Nanobody mutations against a DUF1652 domain-containing protein

The nanobody covered a mostly helical surface on its target, a DUF1652 domain-containing protein from Pseudomonadaceae. One part of this surface was the end of a helix and the loop after it, rich in leucine, histidine and phenylalanine. The other was a later helical stretch that mixed aliphatic and charged side chains.

Target sequence: MNRLTFAKALELMKLHFHPFGFEATLETPTSLLVRVFDLTTGDTLLTVTGIRCSTAPSLDDVERIIRTVESDLEVILEDRIPRAM

Starting nanobody: QVQLQESGGGLVQAGGSLRLSCTTSGFTFGINIMSWFRQAPGEEREFVGAIFRIGGITDYADSVKGRFTISRDNAKNTFYLQMNSLKTEDTAVYYCAAGVIDSDLPPSEADLAYWGQGTQVTVSS

Predicted complex (target, then binder):
Amino acid sequence: MNRLTFAKALELMKLHFHPFGFEATLETPTSLLVRVFDLTTGDTLLTVTGIRCSTAPSLDDVERIIRTVESDLEVILEDRIPRAM
Amino acid sequence: QVQLQESGGGLVQAGGSLRLSCTTSGFTFGINIMSWFRQAPGEEREFVGAIFRIGGITDYADSVKGRFTISRDNAKNTFYLQMNSLKTEDTAVYYCAAGVIDSDLPPSEADLAYWGQGTQVTVSS
């Protein structure tokens, strides 16, 4: 069986996103809200809503969630250069 | 299961530059740190530098600061050690390693579950 408790899935995702802060809560039994933040200041860097998730995610689900959030976070971190318009 | 493979070692003149690569395969979630260590003959293995997978924050041993740079390319599952201004005392076997920490840099060896085979760097005068 490759299902995790939600608490265990959250623990693994928190480790992956170190040194950033990572919170996740189920908005519904099938929808996840994620917040990534600066651990030192508490400032939110990224909020993603509506991520498909269950109350008992698989490792494949965790991997998908991580890749979704990581992709968005990399864009935020790269967007430190001012845009020319 | 994570496997690490180093490349780019060799012989180089003092003052020269060399770039090492470490390619990871089967990158498992939860792994958050990549690191370089080195071991000269008759010495204990020593920390060279580390980088977090997310955000790219680095730390370096004092002996290499300003000369060595670690970078990563997450799309290629590869991280690099750029070595500039090489000195004869940089001669060593260089190891890449990967693991999990829940604290600040630097990692200890105990934090690093996965190690490459090592690649020799020899700096001649």

All structures and binding outcomes here were computed predictions, and none was measured in an experiment. A script chose the mutations and applied them to the incumbent, the best design up to that point. Mutations were always in the binder, and residues were numbered sequentially along each chain, without an antibody numbering scheme.

F29R replaced a CDR1 phenylalanine that lay against target L12, L59, V62 and I66. With this mutation made, the incumbent was predicted to remain the better binder. The arginine kept only the contact with target L59. The four target side chains formed a hydrophobic patch, which probably suited a nonpolar ring better than a flexible chain with a charged tip.

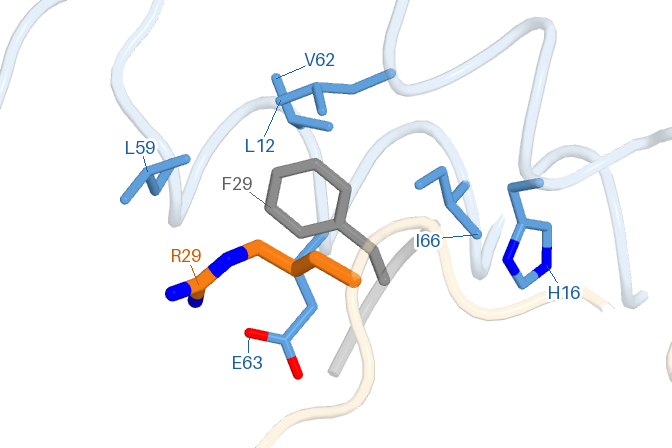
F29R, with the old side chain in gray, the new one in orange and target L12, H16, L59, V62, E63 and I66 in blue. Throughout, dashed lines are the polar contacts of just the one model drawn; the text counts only contacts that most of the models share.

V100S put a small polar residue in place of a CDR3 valine that rested on target L15. In the model, it left binding about as it was, and it was not kept. Serine still reached target L15, while binder F27 settled against target E63 and binder N32 against target H16. These additions may have made up for the smaller nonpolar surface.

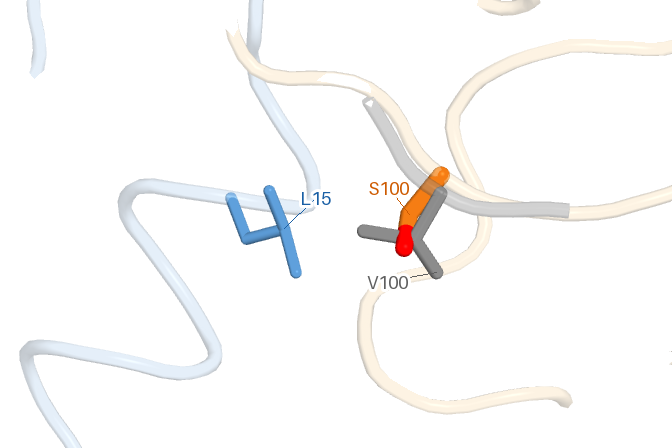
V100S beside target L15.

F27Y added a hydroxyl to a CDR1 ring that only grazed target E63. It seemed neutral for predicted binding, so the phenylalanine stayed. The tyrosine leaned on target L59 and hydrogen-bonded to target D60, and the backbone of binder N74, along with binder N77, gained hydrogen bonds to target R67. Surface hydrogen bonds compete with water, which could be why these brought no clear benefit.

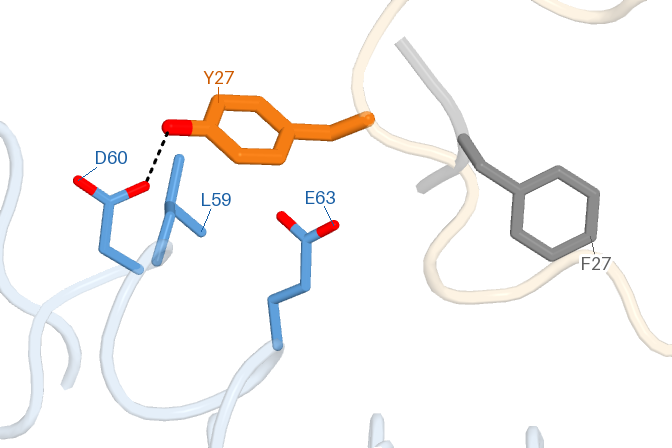
F27Y near target L59, D60 and E63, with the old binder superimposed on the new pose.

S103L changed a CDR3 serine that had a backbone hydrogen bond with target H18. The design came out behind the incumbent in predicted binding. The hydrogen bond survived, so the contacts did not explain the loss. One possibility was that leucine placed a greasy side chain where little could bury it.

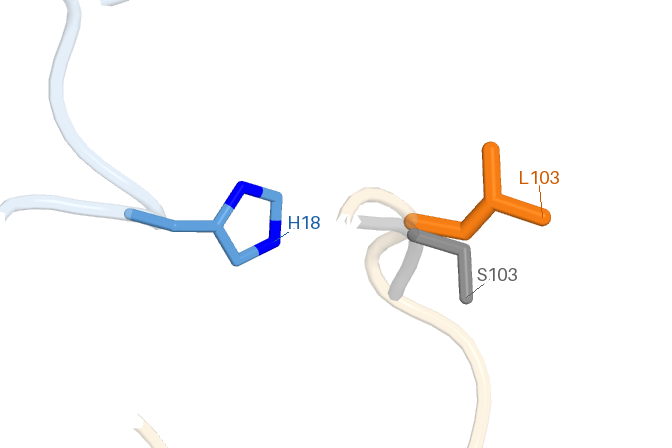
S103L beside target H18.

G30W put the largest side chain on a CDR1 glycine that had only faint contact with target L12, L15 and H16. It left the nanobody an about equally good binder in the prediction and was set aside. Tryptophan lay against target L12 and L15, and binder F29 gained a backbone hydrogen bond with target H16. The cost of accommodating so bulky a ring may have cancelled these gains.

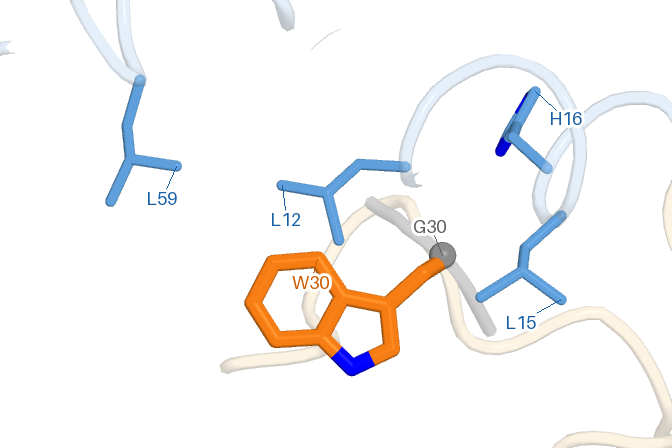
G30W among target L12, L15, H16 and L59.

F52Y/I54V altered CDR2, where binder F52 sat on target H18 and P19, and binder I54 on target H16, F17, F20 and E70. With both mutations in place, the incumbent was roughly matched in predicted binding and was retained. Tyrosine preserved the ring contacts and added a hydrogen bond to target H18, while valine kept every partner except target H16. This design could not distinguish two neutral mutations from two opposing ones.

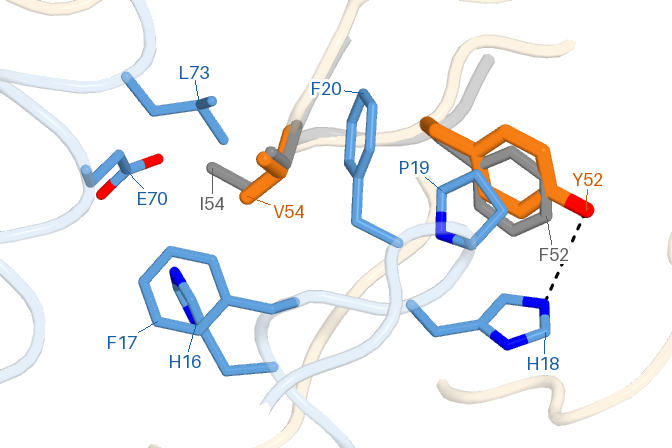
F52Y/I54V with target H16 through F20, E70 and L73.

G30L gave an aliphatic side chain to the glycine that skimmed target L12, L15 and H16. The mutation strengthened modelled binding, and this design became the incumbent. Leucine rested on target L12, and target H16 gained both a backbone hydrogen bond with binder F29 and contact with binder N32. Each of those H16 contacts had also appeared in a neutral design, so neither seemed sufficient alone. Leucine probably fitted the edge of the hydrophobic patch more easily than tryptophan had.

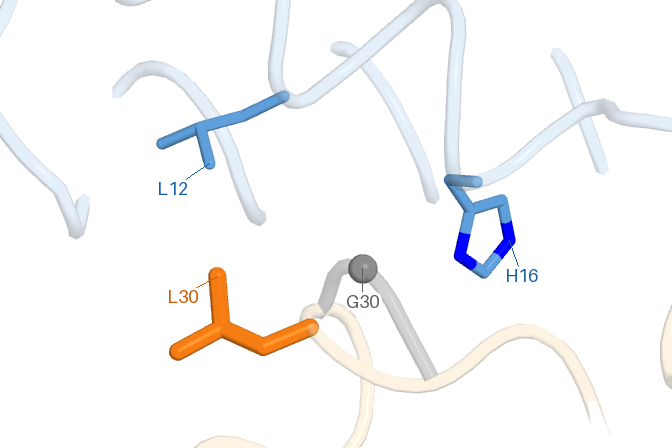
G30L near target L12 and H16.

S103T added a methyl group to the serine whose backbone bonded to target H18. It seemed to make little difference to computed binding and was not carried forward. Threonine made the same hydrogen bond. Unlike leucine, it remained small and polar, which may have been why it was tolerated.

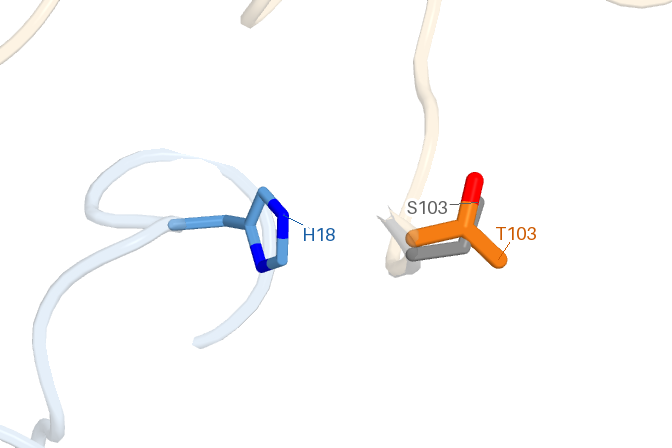
S103T beside target H18.

I101N exchanged a CDR3 isoleucine, in light contact with target L15 and H18, for a polar amide. In the prediction, the design fell behind the incumbent. Asparagine brushed only target H18, although binder N74 gained a hydrogen bond to target E74. So small a change in contacts hardly explained the result, and isoleucine may instead have helped to support the shape of CDR3.

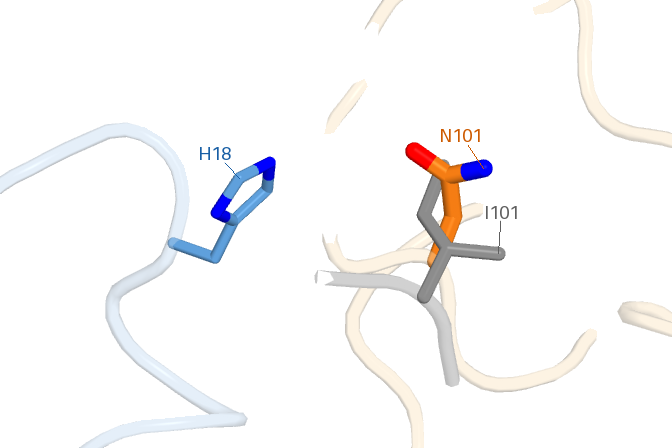
I101N near target H18.

G55F placed an aromatic ring on a CDR2 glycine that lay just within reach of target F20 and L77. It left the nanobody a far weaker predicted binder. The complex could not be modelled reliably, so no new contacts could be assigned. There may have been no room for the ring, or the loop may have needed a backbone conformation that glycine adopts most easily.

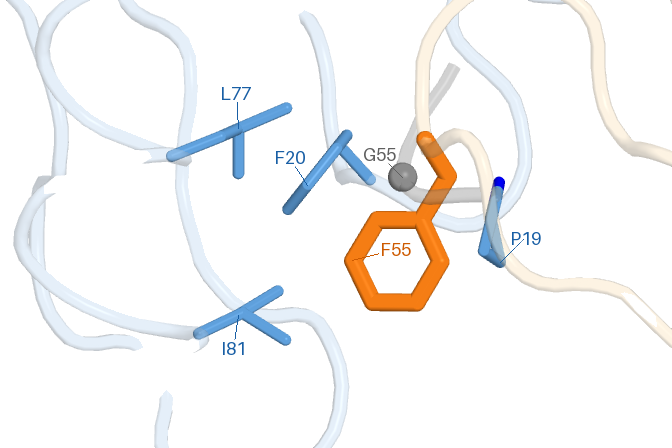
G55F with target P19, F20, L77 and I81.

R53V removed a CDR2 arginine that lay against target H16 and formed a salt bridge with target E70. Once it was made, the incumbent was outperformed in predicted binding, and G30L/R53V took its place. Valine itself scarcely reached target H16, but binder I31 gained a backbone hydrogen bond with that histidine. Binder R72, in the framework, moved its salt bridge from target E74 to E70, and binder N74 lost a hydrogen bond to target E70. The shorter side chain plausibly let CDR1 settle against the target while another arginine took over the charge pairing.

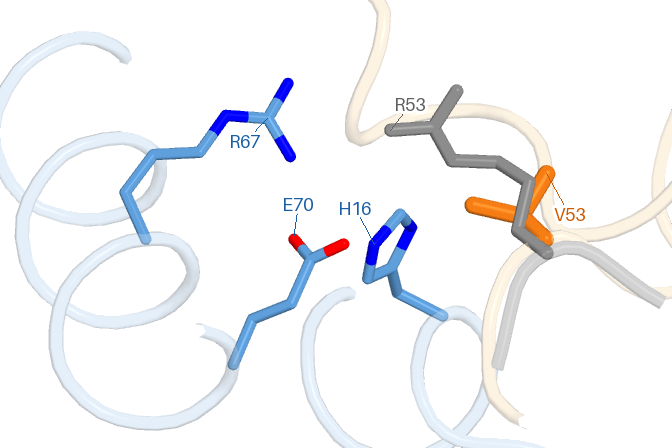
R53V near target H16, R67 and E70.

I31V/D102N shortened the CDR1 isoleucine whose backbone now bonded to target H16, and neutralized a CDR3 aspartate at the fringe of target L15 and H18. Together they left modelled binding essentially unchanged, and neither was kept. Valine retained the hydrogen bond, and asparagine the same faint contacts. A bond made through the backbone presumably had little need for isoleucine's extra carbon.

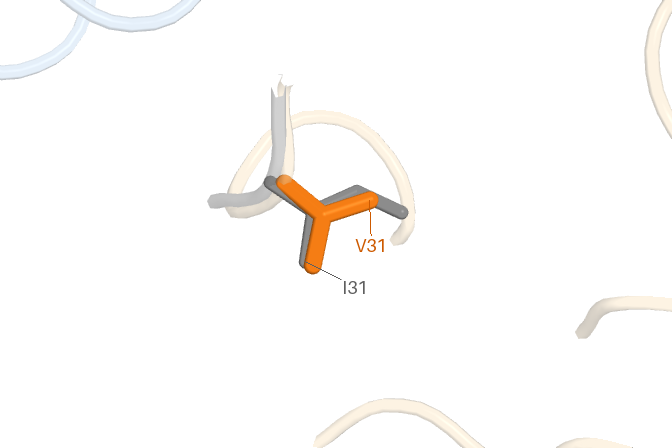
I31V, with no target residue near enough to be shown.

V100F enlarged the valine resting on target L15. The mutation seemed to hurt predicted binding. Phenylalanine found no partner beyond that leucine, though binder V53 now pressed against target H16. Since serine had been tolerated here, the position probably had a size limit more than a need for hydrophobic surface.

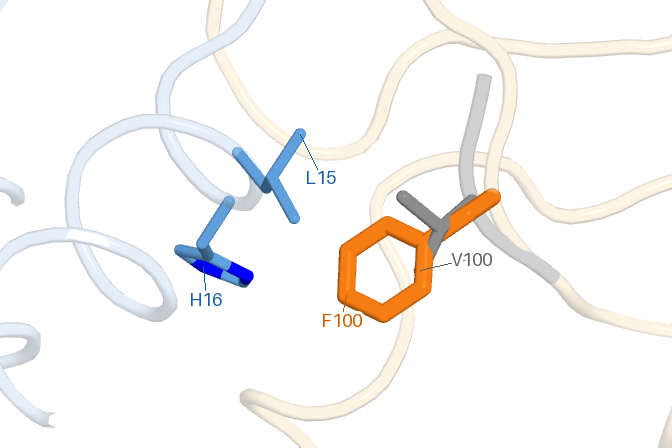
V100F beside target L15 and H16.

D102A removed the carboxylate from the aspartate that lightly touched target L15 and H18. The design came out about level with the incumbent in the prediction and was not adopted. Alanine kept only a glancing contact with target H18, suggesting that the acidic side chain contributed little to the interface.

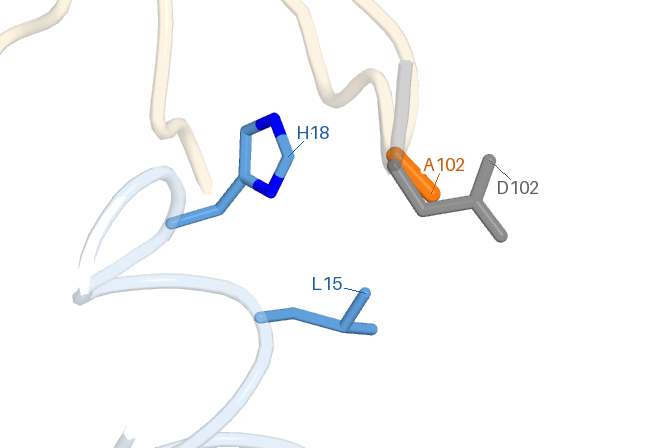
D102A near target L15 and H18.

S103Q put a longer polar side chain on the serine that was hydrogen-bonded to target H18. It left the nanobody about as good a binder in the model, and the incumbent stood. The backbone bond persisted again. Glutamine was comparable to leucine in size, so the earlier loss with leucine looked more like a matter of polarity or branching than of bulk.

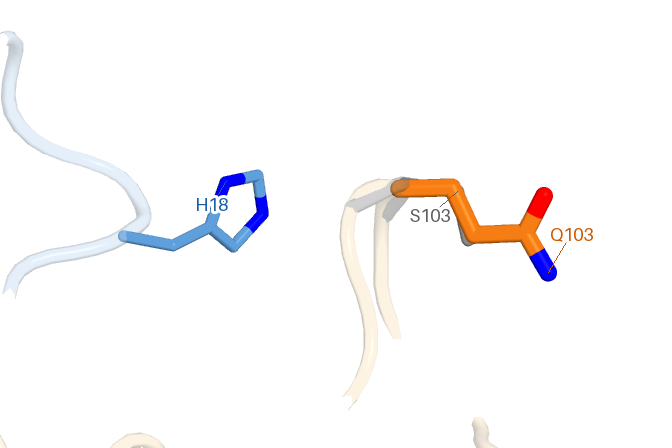
S103Q beside target H18.

F52Y, this time alone, added a hydroxyl to the ring lying on target H18 and P19. With that change, the incumbent remained the better predicted binder. Tyrosine covered the same residues but lacked the hydrogen bond seen in F52Y/I54V. A hydroxyl partly shielded from water without a partner may have carried a cost, one that the hydrogen bond or the accompanying valine could have offset in the earlier design.

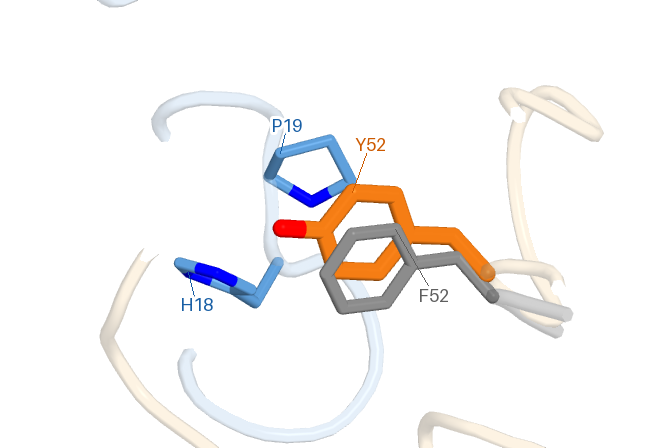
F52Y against target H18 and P19.

D102N, now without I31V, swapped the aspartate bordering target L15 and H18 for its amide. It left computed binding much as it was and was not retained. Asparagine made the same marginal contacts. Together with the alanine design, this suggested that the target was indifferent to the negative charge at this position.

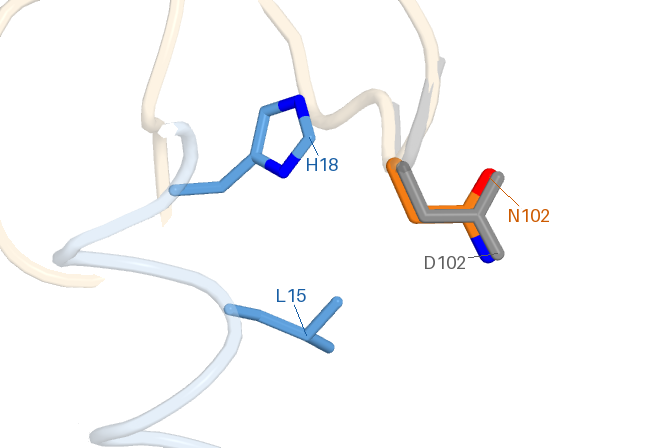
D102N near target L15 and H18.

M34V/I54V changed a CDR1 methionine with no persistent target contact and the CDR2 isoleucine seated on target H16, F17, F20 and E70. The pair seemed to help predicted binding, and both joined G30L/R53V in the new incumbent. Binder V34 likewise made no lasting contact, and binder V54 kept all of the isoleucine's partners, so the contacts did not explain the gain. A closer fit at position 54 or better support for the loops from position 34 was possible, but neither mutation was tried alone.

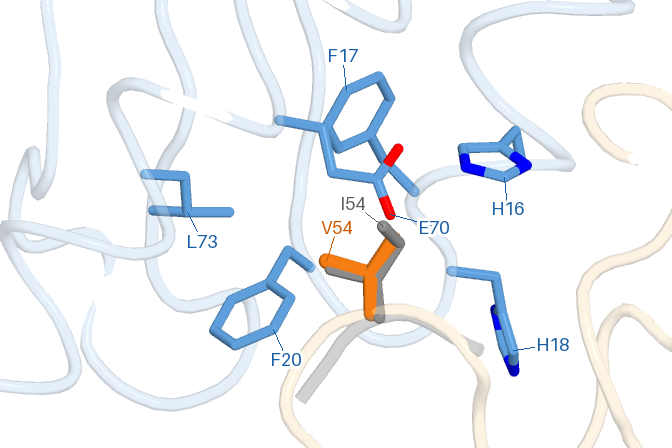
I54V among target H16, F17, H18, F20, E70 and L73.

F52W/S103T enlarged the ring on target H18 and P19 and added a branch to the serine whose backbone bonded to that same histidine. The design came out behind the incumbent in modelled binding. Tryptophan kept both ring contacts, but threonine only grazed target H18, without the backbone bond, and binder N74 lost its hydrogen bond to target E74. S103T alone had been neutral in an earlier incumbent, so the larger ring may have disturbed the fit around the histidine, although a joint effect could not be excluded.

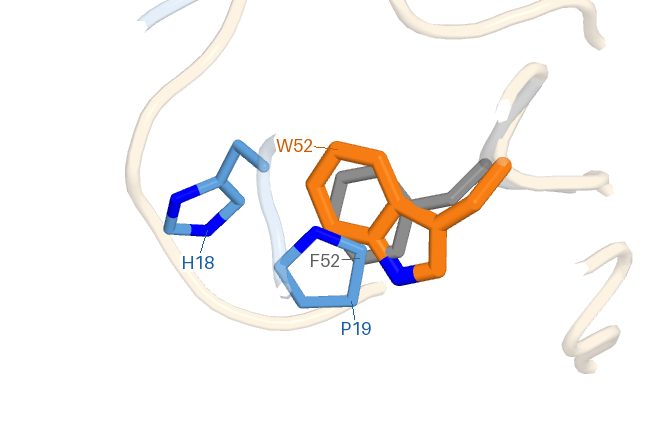
F52W against target H18 and P19.

The best design overall was G30L/M34V/R53V/I54V. It was predicted to bind far better than the starting nanobody, and its interface was modelled with confidence.

Final nanobody: QVQLQESGGGLVQAGGSLRLSCTTSGFTFLINIVSWFRQAPGEEREFVGAIFVVGGITDYADSVKGRFTISRDNAKNTFYLQMNSLKTEDTAVYYCAAGVIDSDLPPSEADLAYWGQGTQVTVSS

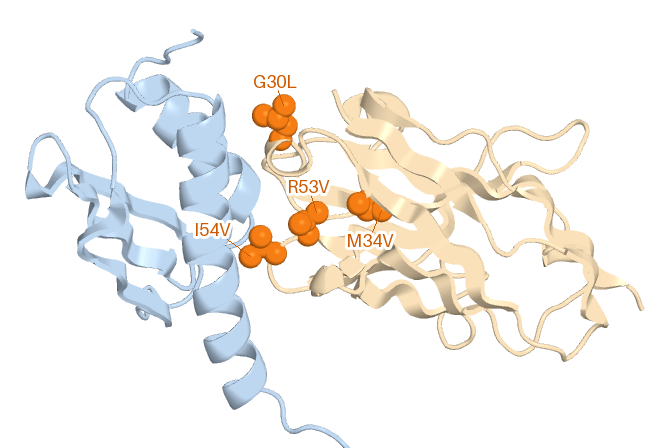
The final complex, with the target in pale blue, the binder in pale orange and the side chains changed from the start as orange spheres.

The predictions favored a binder that engaged target L15 through F20 with all three CDRs while covering the neighboring hydrophobic patch. In CDR1, this meant phenylalanine at 29 against target L59, V62, E63 and I66, and leucine at 30, which met target L12 when introduced but was not among the main final contacts. Binder F29 and I31 made backbone hydrogen bonds with target H16, and binder N32 bonded to the backbone of target L15. The charged part of the site had polar partners, with binder T28 bonded to target R67, binder N74 bonded to target E74, and binder R72 paired with target E70 despite the like charge of target R67 nearby.

In CDR2, the predictions favored phenylalanine at 52 on target H18 and P19, valine over arginine at 53, a branched aliphatic residue at 54 against target H16, F17, F20 and E70, and glycine at 55. Valine at 54 came out ahead only in a design that also had valine at 34. In CDR3, they favored a small residue at 100 on target L15, isoleucine over asparagine at 101, and a polar residue at 103 with its backbone bond to target H18 intact, while position 102 accepted every replacement tried. The changes to avoid, as modelled, were arginine at 29, a larger or hydroxylated ring at 52, an aromatic ring at 100, asparagine at 101, leucine at 103 and, most of all, a bulky ring at 55.